# Mutations in a nanobody designed against ribose-5-phosphate isomerase B

Target, bacterial ribose-5-phosphate isomerase B: MKIAIGNDHAGTDYKLAIVGLLKSMSIEITNYGTDTIDSVDYADFVHPVATDVHNDDVDFGIIICGSGNGASMTANKHQKVRCALCWTKEIVQLSREHNDANILSIPARFVSLPQALEMVKTFLDTPFEGGRHERRIEKIPCS

Starting nanobody: EVQLVESGGGLVQAGGSLRLSCVASGITDIGFVMAWYRQPPGNERDWVATILDERTFYADSVKGRFTVSRDNAKNTLYLQMNSLEPEDTATYYCWDFDTDIWGQGTLVTVSS

Predicted complex (target, then binder):
């Protein structure tokens, strides 16, 4: 399994913890940063993640920002990306089961660090259900 | 059976220090990801600190005052609490991520 991860300055600690968890699971990681607390523009770190997911270069993406809204909007500009902004384990599970989400967006200011770790584990452990959901998600891209 | 047992709580004056311990017992090594939480009287349980392998993470309210560490040889998680404030009064719990096991808690009371 290969995962691309990116964050703005609000998500740096969360990204470092998530990378540690993923490494303990023997997952290959492409880390696009940021790795500091210095202010950055979220799109600069989200687009590389979304590009990798769009091109099938990784299996999943994880993006972490303060509220997660700008990051999610940025990721969803990529035609093959299905980015889910989630703040509970249950929303994460449904985003996988029903929506085949391929990028998890984590709102660091609204979930605790342990919640974010549980959400990542749920995201990776939950399969897509397929069936009627497949036809619906095929309508998400423009044109 | 795996158990987590906290100790080291007690009464301390504001500005003082305490060190909490959480000993894991049983036949399973646990603790790649472990955390401290606290529950103030009449409130919900709040995250305090996490240790993940060699990295440590803290809630904003305790940064610079609290330090989480562990001794893998003793299967023990520590929380060093310095510059204690009355707002730190709570029952402190340790928690293991992989097993979702909680300790029974140790009470910390900080008097003004």
């Amino acid at each position: 399994m290969k995962i691309a991860i990116g964050n703005d300055h609000a998500g740096t600690d969360y990204k470092l913890a998530i990378v540690g968890l993923l490494k303990s699971m023997s997952i290959e990681i492409t880390n696009y940063g940021t790795d500091t607390i210095d202010s950055v523009d979220y799109a600069d770190f989200v687009h590389p993640v979304a590009t990798d997911v769009h091109n099938d270069d990784v299996d999943f993406g994880i993006i972490i920002c303060g509220s997660g809204n700008g990051a999610s909007m940025t990721a969803n500009k990529h035609q093959k990306v299905r980015c889910a902004l989630c703040w509970t384990k249950e929303i994460v599970q449904l985003s996988r089961e029903h929506n085949d989400a391929n990028i998890l967006s984590i709102p660091a200011r609204f979930v605790s660090l342990p919640q974010a770790l549980e959400m990542v584990k749920t995201f990776l452990d939950t399969p897509f259900e397929g069936g009627r959901h497949e036809r619906r998600i095929e309508k998400i891209p423009c044109s | 059976e795996v158990q987590l047992v906290e100790s080291g709580g007690g009464l301390v004056q504001a500005g003082g220090s305490l060190r909490l311990s959480c000993v894991a017992s049983g036949i399973t090594d646990i603790g790649f990801v472990m955390a401290w939480y606290r529950q103030p009287p009449g409130n919900e349980r709040d995250w305090v600190a996490t240790i993940l392998d060699e990295r440590t993470f803290y809630a904003d309210s305790v940064k610079g005052r609290f330090t989480v560490s562990r001794d893998n040889a003793k299967n023990t998680l520590y929380l060093q609490m310095n510059s204690l404030e009355p707002e730190d009064t709570a029952t402190y719990y340790c928690w293991d991520f992989d097993t979702d096991i909680w300790g029974q808690g140790t009470l910390v009371t900080v008097s003004s």

The site was a mostly helical surface where the target's L21, L113, P114 and L117 lay among charged residues such as D13, E118 and K121. In the starting design, the binder's F32 (CDR1) met S24, L52 and F57 (CDR2) covered the region around A17, and F97 (CDR3) lay against L21, L117, E118 and K121. The binder's Y37, W47 and W95 gathered around P114. Numbering is sequential along each chain and follows no antibody scheme.

All structures and effects on binding were computed from predictions of the interface, and none was measured. Each variant was compared with the baseline, the best design up to that point.

## F32M+R55K

F32M+R55K in the binder left predicted binding about as it was. Methionine took over the ring's contact with the target's S24, and K55 in CDR2 grazed L16 as arginine had. Neither the ring nor the guanidinium group appeared essential, and the baseline was unchanged.

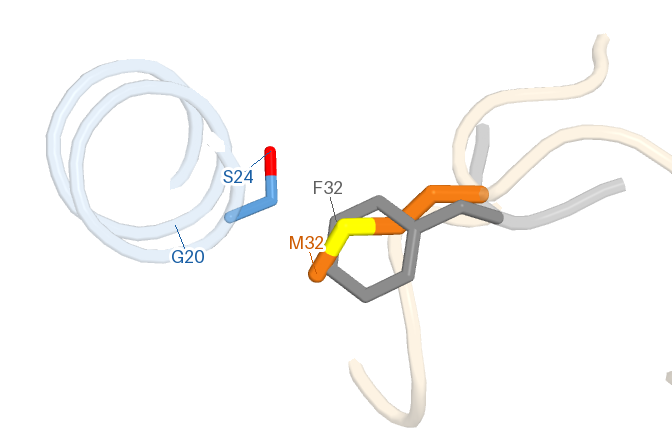
F32M near target G20 and S24, with the old side chain gray, the new one orange and target residues blue. The close-ups each come from a single predicted structure, whose polar contacts are dashed; some don't hold up in repeat predictions, and the text doesn't count them.

## T50R+F97W

A first look at T50R+F97W suggested a large loss of predicted binding, and the variant could not be placed reliably. T50 in CDR2 had only brushed the target's L113 and P114, nonpolar neighbors ill suited to a long, charged arginine. Tryptophan may also have crowded the space between L21 and L117. Either mutation could have been responsible, and neither was kept.

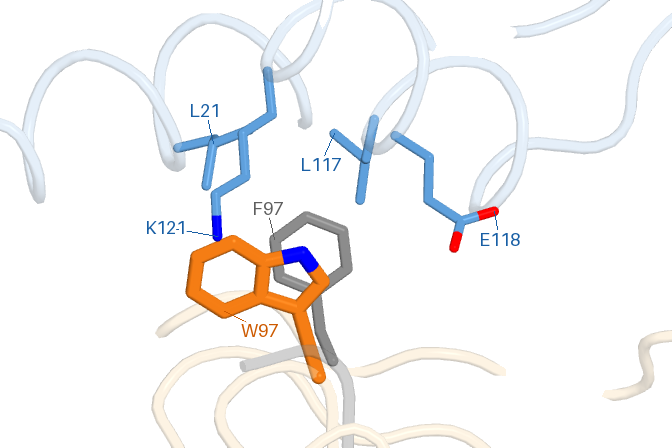
F97W laid onto the earlier design's pose, with target L21, L117, E118 and K121.

## V33R+F97L

For the V33R+F97L variant, predicted affinity fell sharply, and no dependable pose emerged. V33 in CDR1 had sat at the edge of the target's L117, so arginine may have forced charge and bulk against a hydrophobic surface. Leucine kept position 97 nonpolar, but its effect could not be separated. The pair was dropped.

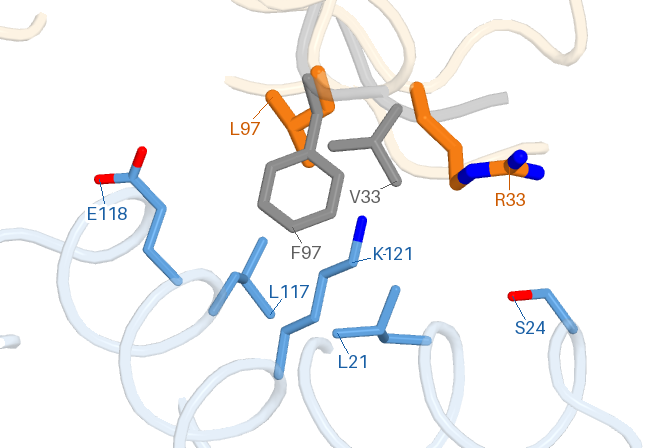
V33R+F97L laid onto the earlier design's pose, with target L21, S24, L117, E118 and K121.

## F57Y+W95H

F57Y+W95H had little net effect on modelled binding. Y57 retained the target's A17 and L113 but lost D13, while the smaller H95 no longer held P114 consistently. The binder's D100 also ceased to sit near the like-charged E118, which may have offset these losses. The baseline stood.

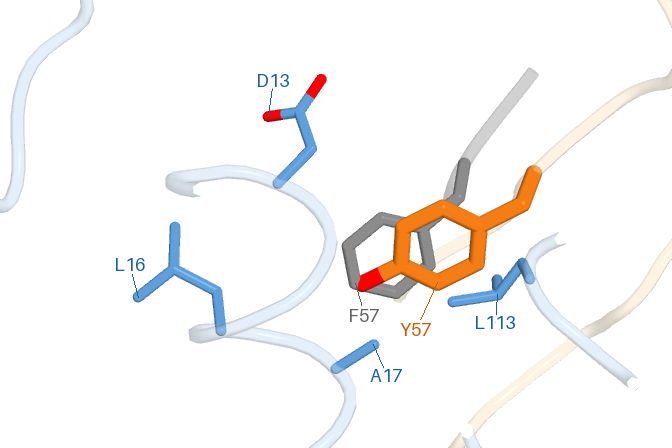
F57Y with target D13, L16, A17 and L113.

## F32I+L52F

F32I+L52F seemed to hurt predicted binding, leaving the pose uncertain. L52 had rested on the target's A17, G20 and L21, where small residues let the binder approach the helix closely and a phenyl ring might not fit. Isoleucine also changed the shape facing S24, so the cause was unresolved. Neither mutation was retained.

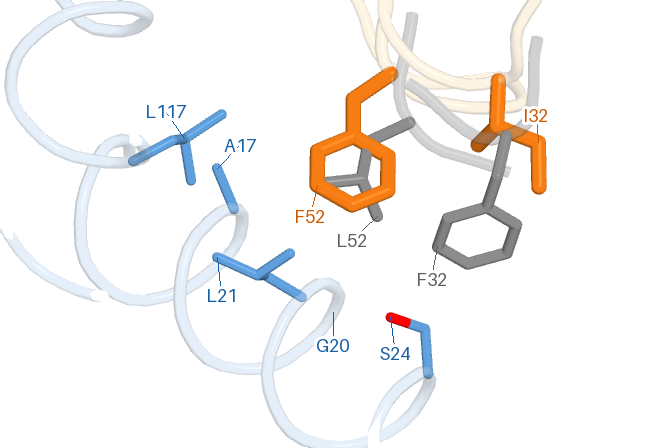
F32I+L52F with target A17, G20, L21, S24 and L117.

## W95F+F97N

With W95F+F97N, computed affinity dropped far below the baseline, and the binder's placement was unreliable. Asparagine put a polar amide where F97 had covered the target's L21 and L117, plausibly a poor exchange. The smaller ring at 95, opposite P114, may have contributed. The variant was set aside.

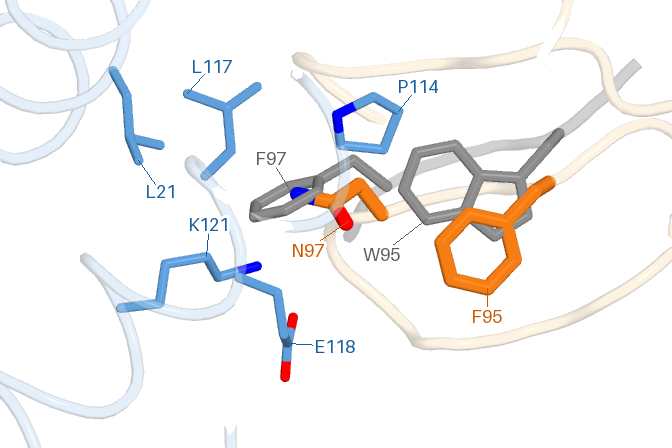
W95F+F97N with target L21, P114, L117, E118 and K121.

## L52V+E54D

L52V+E54D in CDR2 greatly strengthened predicted binding. V52 kept the target's A17 and G20 but no longer reached L21, and neither acidic residue at 54 made a lasting target contact. The contacts alone did not explain the gain, although a shorter side chain at 52 may have let the loop settle against the helix. Both mutations entered the baseline.

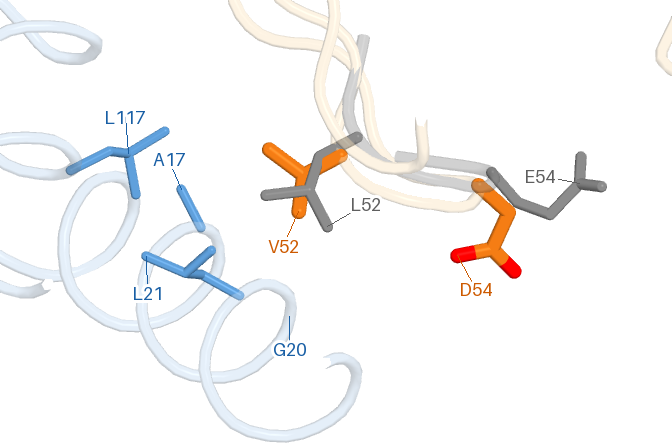
L52V+E54D with target A17, G20, L21 and L117.

## F97G

F97G appeared very damaging to predicted binding and gave no trustworthy pose. Glycine removed the side chain that had met the target's L21, L117, E118 and K121, and probably loosened CDR3 as well. This single mutation showed how much the modelled interface depended on position 97. F97 was retained.

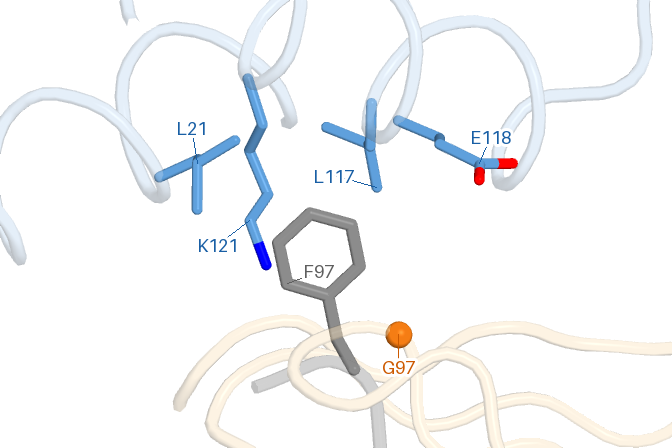
F97G with target L21, L117, E118 and K121.

## F57W+F97T

For F57W+F97T, predicted affinity fell steeply, and the binder shifted on the target. F57 had covered D13, L16, A17 and L113, whereas W57 met L21, M25, L117 and K121, largely the former territory of F97. T97 moved to S24 and made a backbone hydrogen bond with K23. These contacts, and the separation of the binder's D100 from E118, apparently did not compensate for the original fit. The baseline remained.

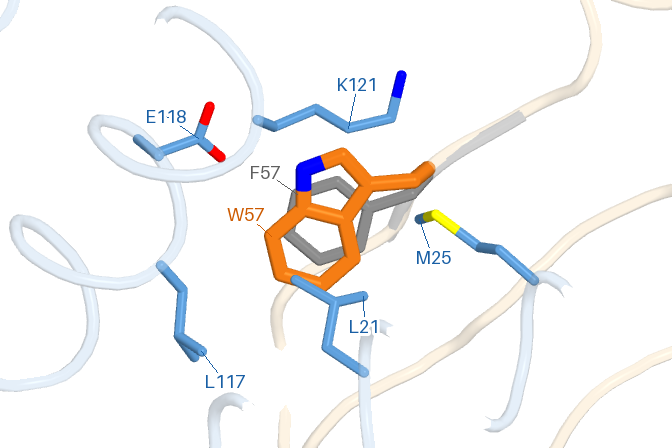
F57W with target L21, M25, L117, E118 and K121, the old binder laid onto the new pose.

## F97L

F97L alone strengthened predicted binding. Leucine preserved the contacts with the target's L21, L117, E118 and K121, and the binder's D100 gained a salt bridge with K89. A smaller, more flexible hydrophobe may have seated CDR3 better. The result pointed to V33R as the liability in V33R+F97L, although that variant had a different CDR2. F97L was carried forward.

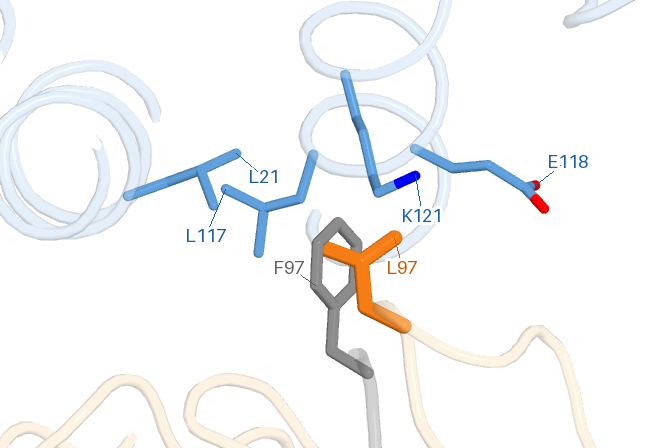
F97L with target L21, L117, E118 and K121.

## R55L+D100N

R55L+D100N seemed neutral for predicted binding. L55 made fuller contact with the target's L16 than arginine had. N100 only skimmed K89 and E118, giving up the salt bridge along with the like-charge pairing, and the binder's T50 lost its contact with L113. Gains and losses may have cancelled, and the variant was not adopted.

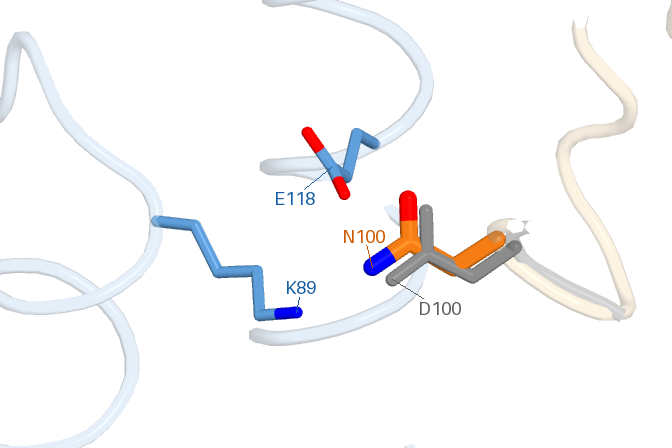
D100N with target K89 and E118.

## W95I

With W95I, modelled affinity fell sharply, and no reliable pose was found. In the baseline, W95 lay against the target's P114 and E118. Histidine had been tolerated here alongside F57Y in an earlier background, even without steady contact, so lost contact was an incomplete explanation. A flat ring may support the local structure better than branched isoleucine. W95 stayed.

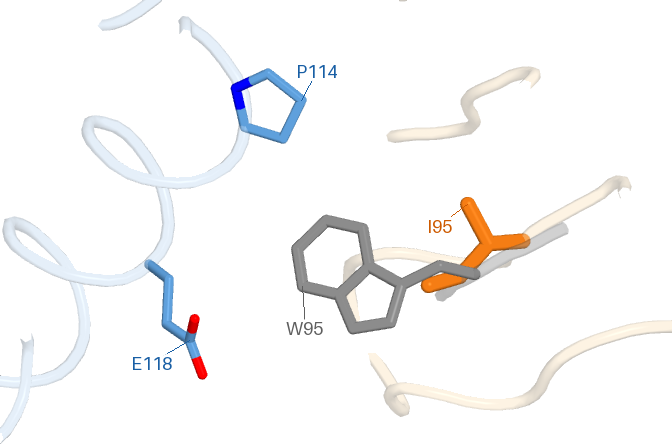
W95I with target P114 and E118.

## L97Y

L97Y in the binder greatly weakened predicted binding and left its position unresolved. Phenylalanine had been accommodated among the target's L21, L117, E118 and K121, so a ring alone was unlikely to be the problem. Tyrosine's hydroxyl probably added length and polarity that this space could not accept. L97 was kept.

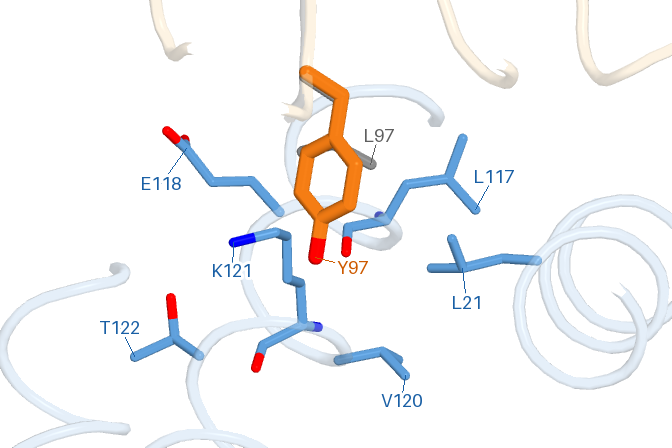
L97Y laid onto the earlier design's pose, with target L21, L117, E118, V120, K121 and T122.

## G31R+F32V

G31R+F32V in CDR1 appeared to help predicted binding. V32 met the target's S24 as phenylalanine had, and position 31 made no persistent contact before or after. The contacts thus offered no clear reason, though replacing glycine and trimming the ring might have steadied the loop. The two mutations joined the baseline together.

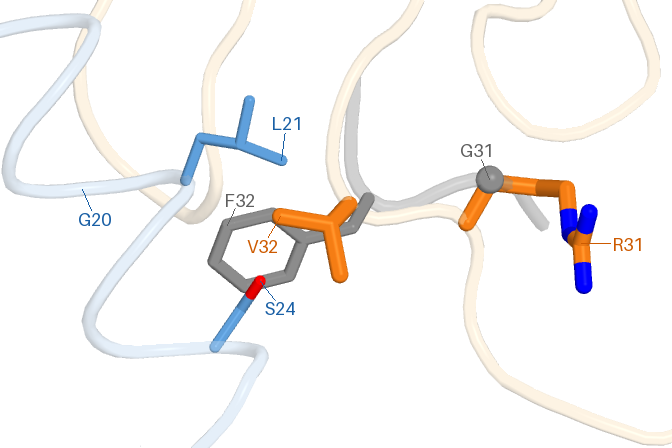
G31R+F32V with target G20, L21 and S24.

## T50S+V52L

For the T50S+V52L variant, computed affinity dropped steeply, with no convincing pose. Serine lacked the methyl group of T50, which had rested against the target's L113, and leucine restored bulk opposite A17 and G20. This agreed with a preference for valine at 52, but the starting design had accommodated leucine, so T50S may have mattered too. Both were discarded.

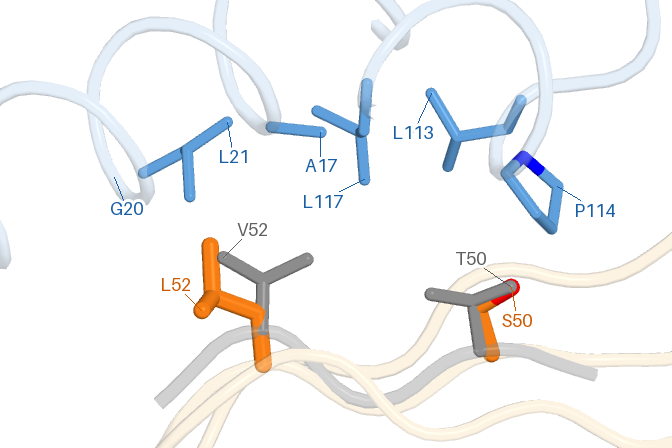
T50S+V52L with target A17, G20, L21, L113, P114 and L117.

## D98E

D98E in CDR3 left predicted binding essentially level. Like aspartate, the longer glutamate only grazed the target's K121, so the extra reach produced no salt bridge. The baseline was unchanged.

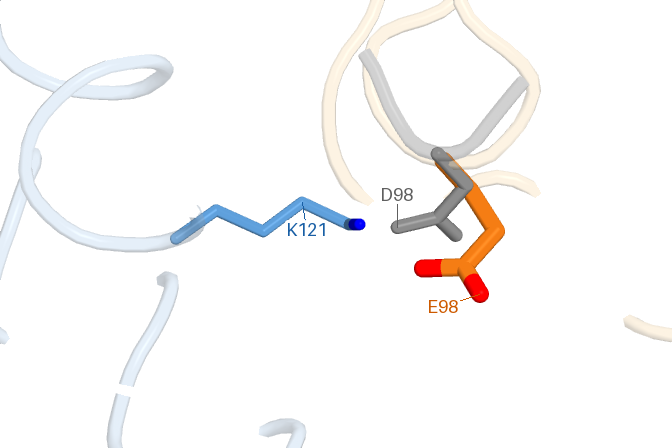
D98E with target K121.

## Final design and target preferences

The best design combined L52V+E54D, F97L and G31R+F32V. It had a confidently modelled interface and far better predicted binding than the starting nanobody.

Final nanobody: EVQLVESGGGLVQAGGSLRLSCVASGITDIRVVMAWYRQPPGNERDWVATIVDDRTFYADSVKGRFTVSRDNAKNTLYLQMNSLEPEDTATYYCWDLDTDIWGQGTLVTVSS

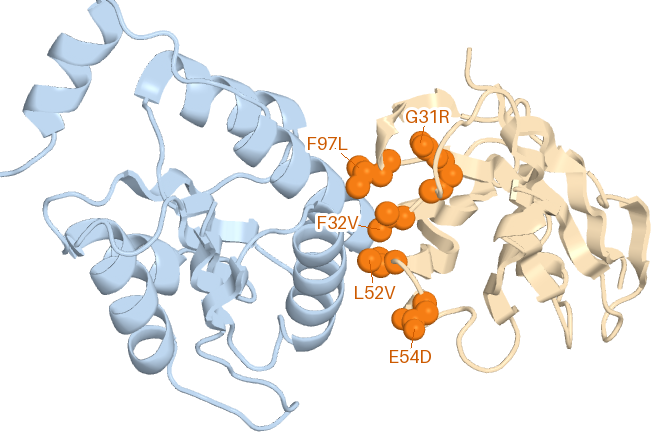
The final complex, with the target pale blue, the binder pale orange and side chains differing from the start as orange spheres.

The predictions favored a largely nonpolar binder surface with closely matched side-chain sizes. Binder position 97 called for a medium hydrophobe against the target's L21 and L117, with leucine preferred to phenylalanine, and glycine and tyrosine strongly disfavored. The target's P114 was enclosed by the binder's Y37, W47 and W95, where isoleucine was a poor substitute at 95, while F57 spanned the target's D13, L16, A17 and L113.

Compact binder residues suited the remaining contacts: V52 against A17 and G20, V32 against S24, V33 against L117 and T50 against L113, although these positions were never varied alone. The salt bridge from the binder's D100 to K89 appeared dispensable, and positions 55 and 98 tolerated the changes tried. On evidence from paired mutations, the predictions also argued against arginine at 33 or 50, larger residues at 52, and tryptophan or small polar residues at 97.